# Side-chain recognition in an antibody Fv against inorganic pyrophosphatase

The target is inorganic pyrophosphatase: MENLFWSRLDQLIASSEIIIDRPKGSRHPRYPDFTYPLDYGYLTGTTTVDGHGVDVWQGSVEHRRLTAIACTVDIEKKDAEIKLIIGCTEEDIGIIEDFHNGPFQSAIIIRRE

The starting design is an antibody Fv: VH: EVQLLESGGGLVQPGGSLRLSCAASGFSISADRLSWVRQAPGKGLEWVSAIYVAIDSTYYADSVKGRFTISRDNSKNTLYLQMNSLRAEDTAVYYCAKGLWYFAYWGQGTLVTVSS VL: DIQMTQSPSSLSASVGDRVTITCRASQSILLFLNWYQQKPGKAPKLLIYAADILQSGVPSRFSGSGSGTDFTLTISSLQPEDFATYYCQQTFSQSRWTFGQGTKVEIK

Computed backbone of the complex, before any changes:
């Protein structure tokens, strides 16, 4: 039987909508020459400390399966968050990991079994 | 392990063309940002071109824009630099480099000499 | 383009000396500054990224500091293997990365 953490995330996703507000190729709000390499958005009806919903990466695969999370620490914003990783290949996950390991932010990826 | 191996350098006359290759191993180029960086003899490093493969975006230094074309073949895991209308000032060692925020991996370089 | 100016262009120092190299950007690049070492006949090697983060496997005698426009690479006690040319690089402008002109470190 799978860990309750993952099944709770599945429940959260199922009761929410994914809104993509940073489509692939769009400009990063803080680093305007930098662009999002995959669709990025959030779950509706959810809240984080900074007031927006739980963040989501949506990858190149057609399904909406949650396969991993990115655990991020941002030293500029002084926060730590999780990002849901949905519909992503291993290549997509590598892109996400690189994105979140820049000058102000670090991340680890936790894969679902 | 990540490795990059450049090839295709050589002697070419001004106005000529040459295609450089960078064979990548230990990672898939389809998910990466790759660059060409050159170094003229006795001179410093000059970034030439990059491709961010995930979003299919290409970037060029002004000195090569319109003459050089960066491309890739994902099935061969290989990056290319097509160099046209070559000039003497294009003489350099050309390096292939990998990284989104910094170049942690470099090839050993391939020498291009543009001379009459 | 964001111009990166290194100082000095070259220096001579003895083994054991503290060596300081500076890099100035023509506009703020926040922490998007990397340092590379290049030995004769070899490809460059990453030393420091994000202004002050030491790359894995790089000796602790290397350190970086600065933010915005002014950055410093320090070698606390120069070793014989540290003869090289050192380059700074900005990665703030994703469309046009630029390197400093280099600083050559030579033994006296």

All structures are computed models, and all binding outcomes are predictions drawn from them. Binder residues are marked HC (heavy chain) or LC (light chain) and numbered sequentially along each chain; unmarked residues belong to the target.

The Fv sits across several target loops and a helix. HC L100 and HC W101 lie against F34, and HC W101 also reaches G102 and P103 and hydrogen-bonds to the D98 backbone. LC L30, LC L31 and LC F32 gather around F104, while LC S93 and LC Q94 meet D33. HC Y52 and HC I55 cover P37, and HC S30 hydrogen-bonds to E91 on the helix. Each variant is built on the reference, the best design so far, and compared with it.

1. According to the prediction, LC L31I makes the binder much worse at holding the target. The leucine rests against F104, whereas the isoleucine variant finds no reliable pose. The contacts do not explain so large a response to so conservative a mutation, and the starting design remains the reference.

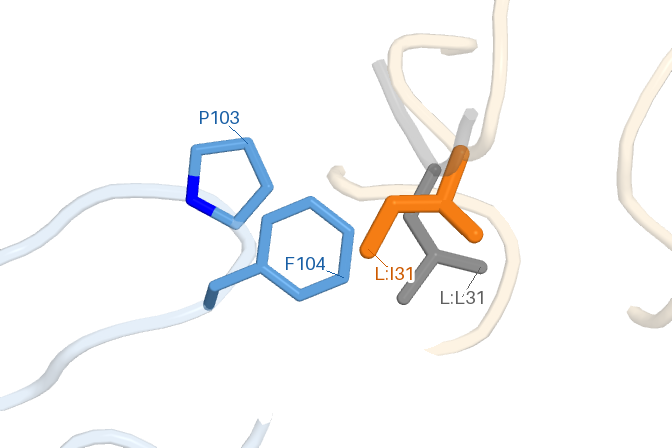
LC L31I near P103 and F104, laid onto the earlier pose, with the old side chain gray, the new one orange and target residues blue. Dashes in these pictures mark polar contacts in a single prediction; the text counts only contacts that most of the models share.

2. The HC F103L form is predicted to perform better than the reference. Neither side chain keeps steady contact with the target, so the benefit may be indirect, perhaps through the seating of CDR-H3. This variant becomes the reference.

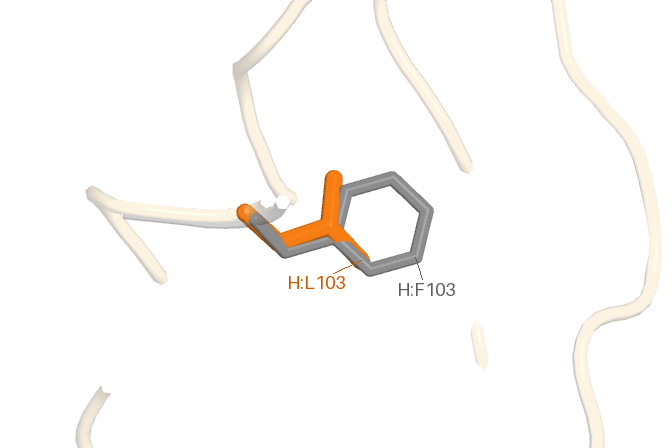
HC F103L, with no target residue close enough to be drawn.

3. Per the model, HC S28M probably leaves recognition of the target intact. A hydrogen bond to E91 gives way to methionine packing against the same residue, apparently an even trade. The reference keeps its serine.

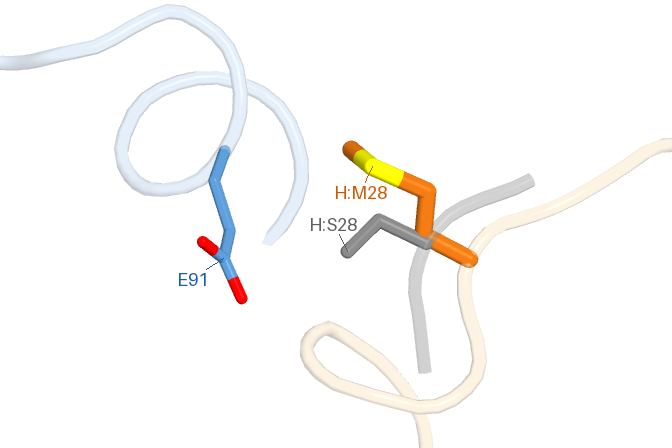
HC S28M beside E91.

4. In predicted binding, the LC F32Y variant falls far short of the reference. The phenylalanine nestles among Y31, P103 and F104, but with tyrosine no convincing complex emerges. This largely nonpolar site may lack room or a partner for the added hydroxyl, and the mutation is dropped.

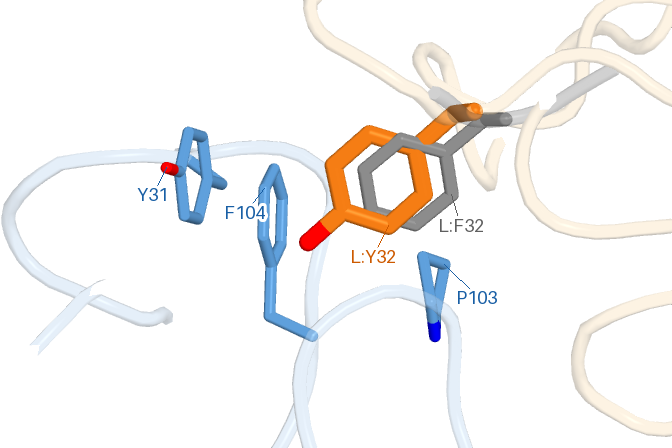
LC F32Y among Y31, P103 and F104.

5. The computed effect of HC D32E on binding is neutral. Both side chains hold a negative charge near D98, so the longer one presumably relieves no repulsion. The hydrogen bond from HC S28 to E91 also disappears without evident cost. The reference is unchanged.

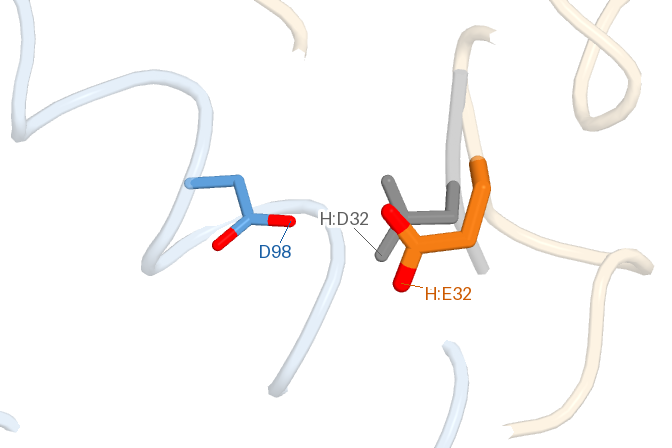
HC D32E near D98.

6. Together, HC Y52F and HC W101R are predicted to make the binder much worse at holding the target, and neither is kept. In the reference, the tyrosine lies against F34 and P37, while the tryptophan spans F34, G102 and P103 and bonds to the D98 backbone. The variant has no dependable pose. Replacing a broad ring with a flexible cation is a plausible cause, but the two mutations cannot be separated.

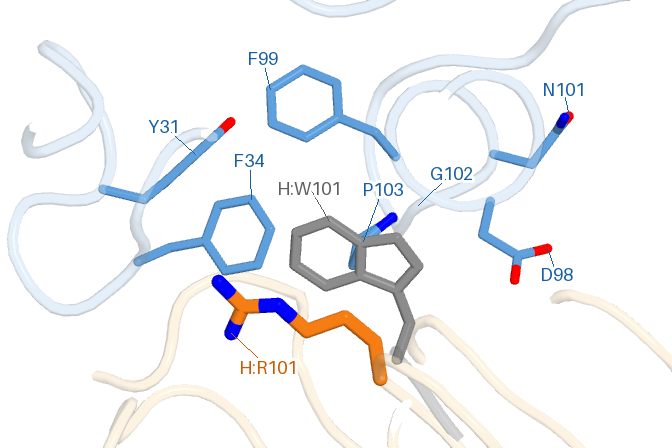
HC W101R laid onto the earlier pose, near F34, D98, G102 and P103.

7. Against the target, the HC I55Y form is expected to perform far worse than the reference. Isoleucine fits against K24 and P37; with tyrosine, the binder's placement becomes uncertain. The ring may be too large for this spot, and isoleucine stays.

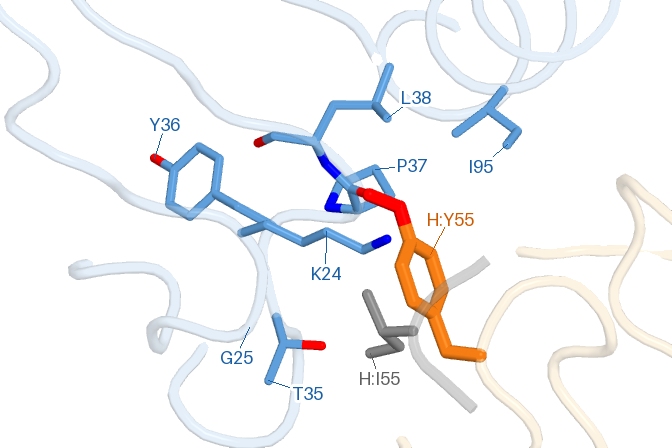
HC I55Y near K24, T35, Y36 and P37.

8. Per the model, combining HC S28R with LC L31I probably enhances recognition. The arginine lies along E91 and forms a salt bridge in place of the serine's hydrogen bond, while the isoleucine touches P103 as well as F104. HC A31 loses contact with E91, and HC Y52 with F34. Neither mutation can take sole credit, although the failure of LC L31I in the starting design suggests that its effect depends on context. Both enter the new reference.

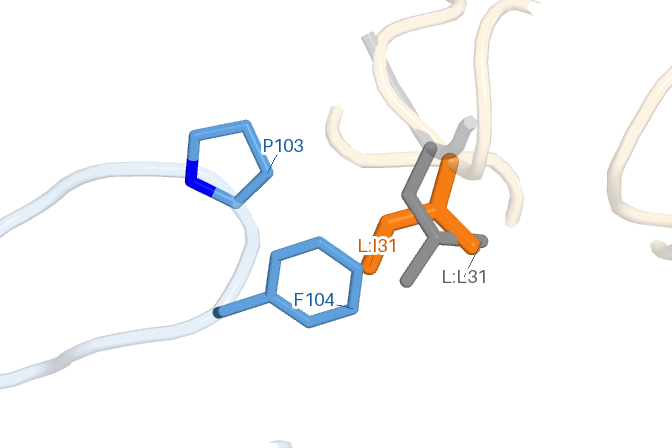
LC L31I beside P103 and F104.

9. The variant with LC I31E and LC Q94E underperforms the reference in predicted binding. LC E31 gives up the packing on P103 and F104 and approaches the like-charged E76. LC E94 still lies against D33 and F34, and adds hydrogen bonds to T35 and the D33 backbone. Lost packing and repulsion may outweigh those bonds, though neither mutation is tested alone. Both are discarded.

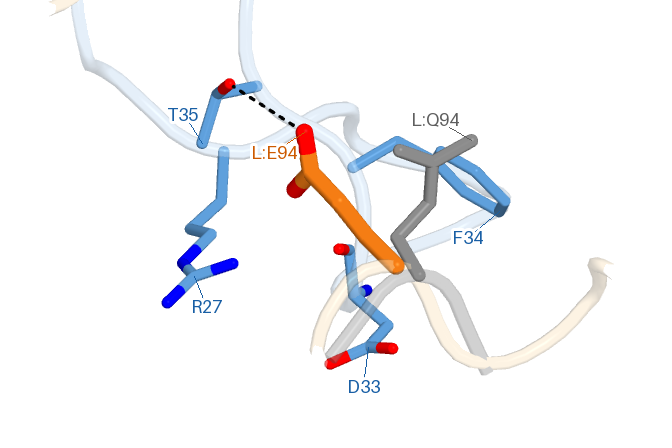
LC Q94E near R27, D33, F34 and T35.

10. The modelled effect of HC S30D on binding is negative. Serine hydrogen-bonds to E91, whereas aspartate sets one carboxylate beside another. Exchanging a bond for repulsion probably accounts for the decline, and the reference stands.

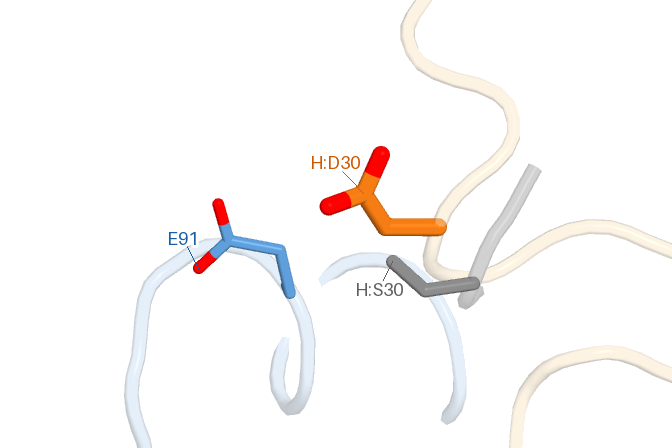
HC S30D beside E91.

11. According to the prediction, LC F32Y with LC S93R leaves the binder much less able to hold the target. In the reference, the phenylalanine contacts F34, P103 and F104, and the serine hydrogen-bonds to D33. The variant yields no trustworthy pose and is set aside. Because LC F32Y also fails alone, the result says little about the arginine.

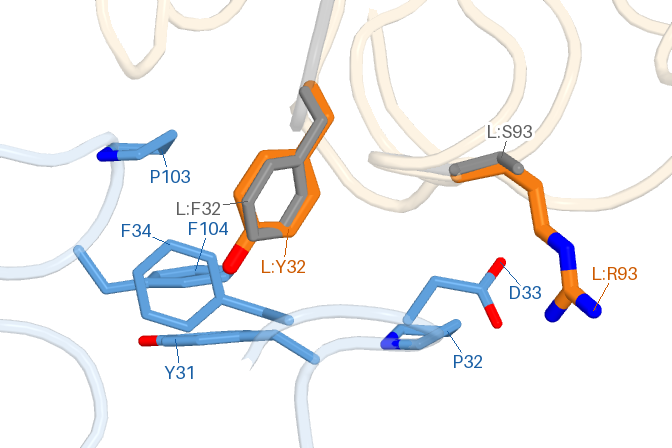
LC F32Y and LC S93R near Y31, D33, F34, P103 and F104.

12. The HC S30K form is computed to perform on a par with the reference. Lysine replaces the hydrogen bond to E91 with packing and a salt bridge. The cost of desolvating and ordering a long charged side chain may offset the attraction. Serine is retained.

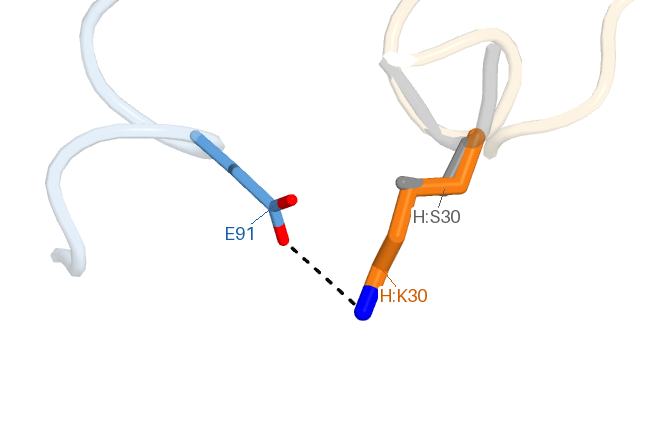
HC S30K beside E91.

13. In the model, HC Y52L probably impairs recognition. Tyrosine lies against P37, but leucine only grazes T35. Aromatic faces stack well on proline rings, and the shorter aliphatic side chain seems unable to substitute. The tyrosine stays.

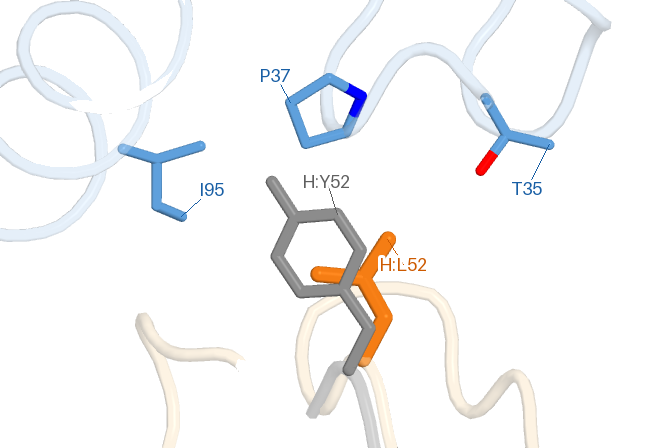
HC Y52L near T35, P37 and I95.

14. The LC S95G variant's predicted binding parallels that of the reference. Both residues merely brush D33. The hydrogen bond from LC S93 to D33 is lost, while HC A31 regains contact with E91, so these changes appear minor or offsetting. The mutation is not carried forward.

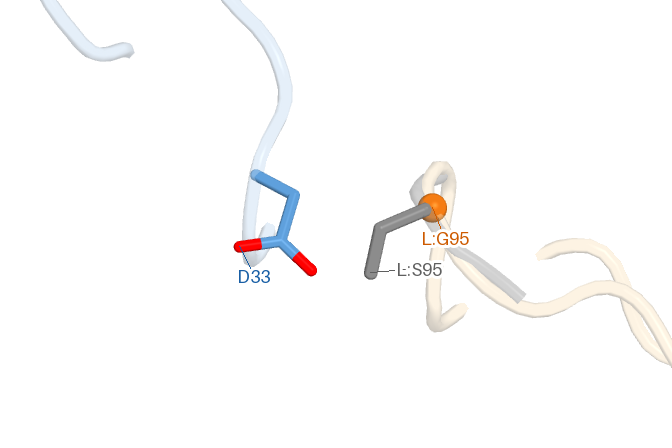
LC S95G beside D33.

15. The computed effect of LC F32P with LC A50Y is strongly negative. Proline keeps only the P103 contact, giving up F34 and F104, while tyrosine extends the alanine's reach from P103 to G102. HC W101 gains contact with Y31 but loses its bond to the D98 backbone. Lost aromatic packing and a disturbed tryptophan could both contribute, and the blame cannot be divided between the mutations. Neither is kept.

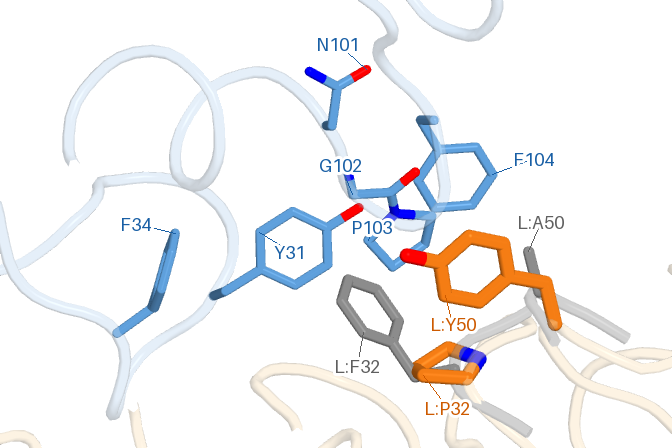
LC F32P and LC A50Y near F34, G102, P103 and F104.

16. HC A54D is predicted to make the binder far worse at holding the target. The alanine rests on I95 and makes a backbone hydrogen bond to K24, whereas the aspartate variant has no credible pose. A carboxylate is probably ill suited to this close, nonpolar contact, and alanine remains.

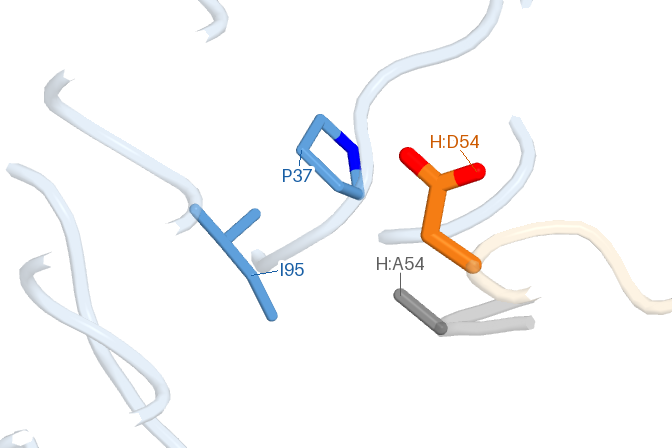
HC A54D near P37 and I95.

17. Against the target, the HC Y102W form is expected to perform better than the reference. Tyrosine makes no lasting contact, but tryptophan reaches G102 and P103, and HC A31 again touches E91. The larger ring plausibly helps by covering more of the glycine–proline surface. This variant becomes the reference.

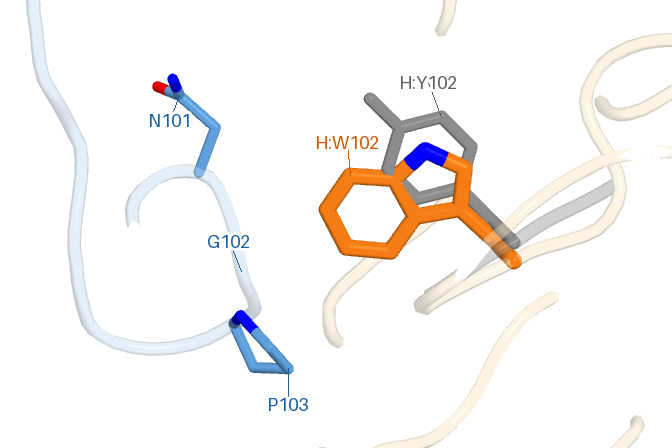
HC Y102W near N101, G102 and P103.

The best design carries HC S28R, HC Y102W, HC F103L and LC L31I. Its predicted binding is far better than that of the starting design, with moderate confidence in the modelled interface.

Its sequence is: VH: EVQLLESGGGLVQPGGSLRLSCAASGFRISADRLSWVRQAPGKGLEWVSAIYVAIDSTYYADSVKGRFTISRDNSKNTLYLQMNSLRAEDTAVYYCAKGLWWLAYWGQGTLVTVSS VL: DIQMTQSPSSLSASVGDRVTITCRASQSILIFLNWYQQKPGKAPKLLIYAADILQSGVPSRFSGSGSGTDFTLTISSLQPEDFATYYCQQTFSQSRWTFGQGTKVEIK

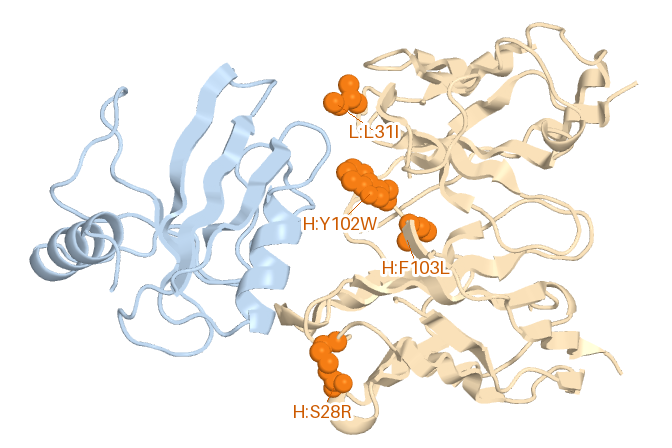
The final complex, with the target pale blue, the binder pale orange and the side chains that differ from the start as orange spheres.

The predictions favor aromatic and aliphatic cover over F34, G102, P103 and F104. Tryptophans at HC 101 and HC 102, phenylalanine at LC 32, leucine at HC 100 and isoleucine at LC 31 provide it, although the isoleucine succeeds only alongside other mutations. Around P37 and I95, the models prefer tyrosine at HC 52, compact isoleucine at HC 55 and small alanine at HC 54. Leucine at HC 103 appears to help without touching the target.

The acidic rim is more permissive. Facing E91, HC 30 accepts serine or lysine. Arginine at HC 28 also suits, though its salt bridge is not a steady feature of the final model. The predictions discourage an acid at HC 30 or HC 54, a hydroxyl on the LC 32 ring, a bulky ring at HC 55 and leucine at HC 52. Combinations that remove the HC 101 tryptophan or put an acid at LC 31 also fare poorly.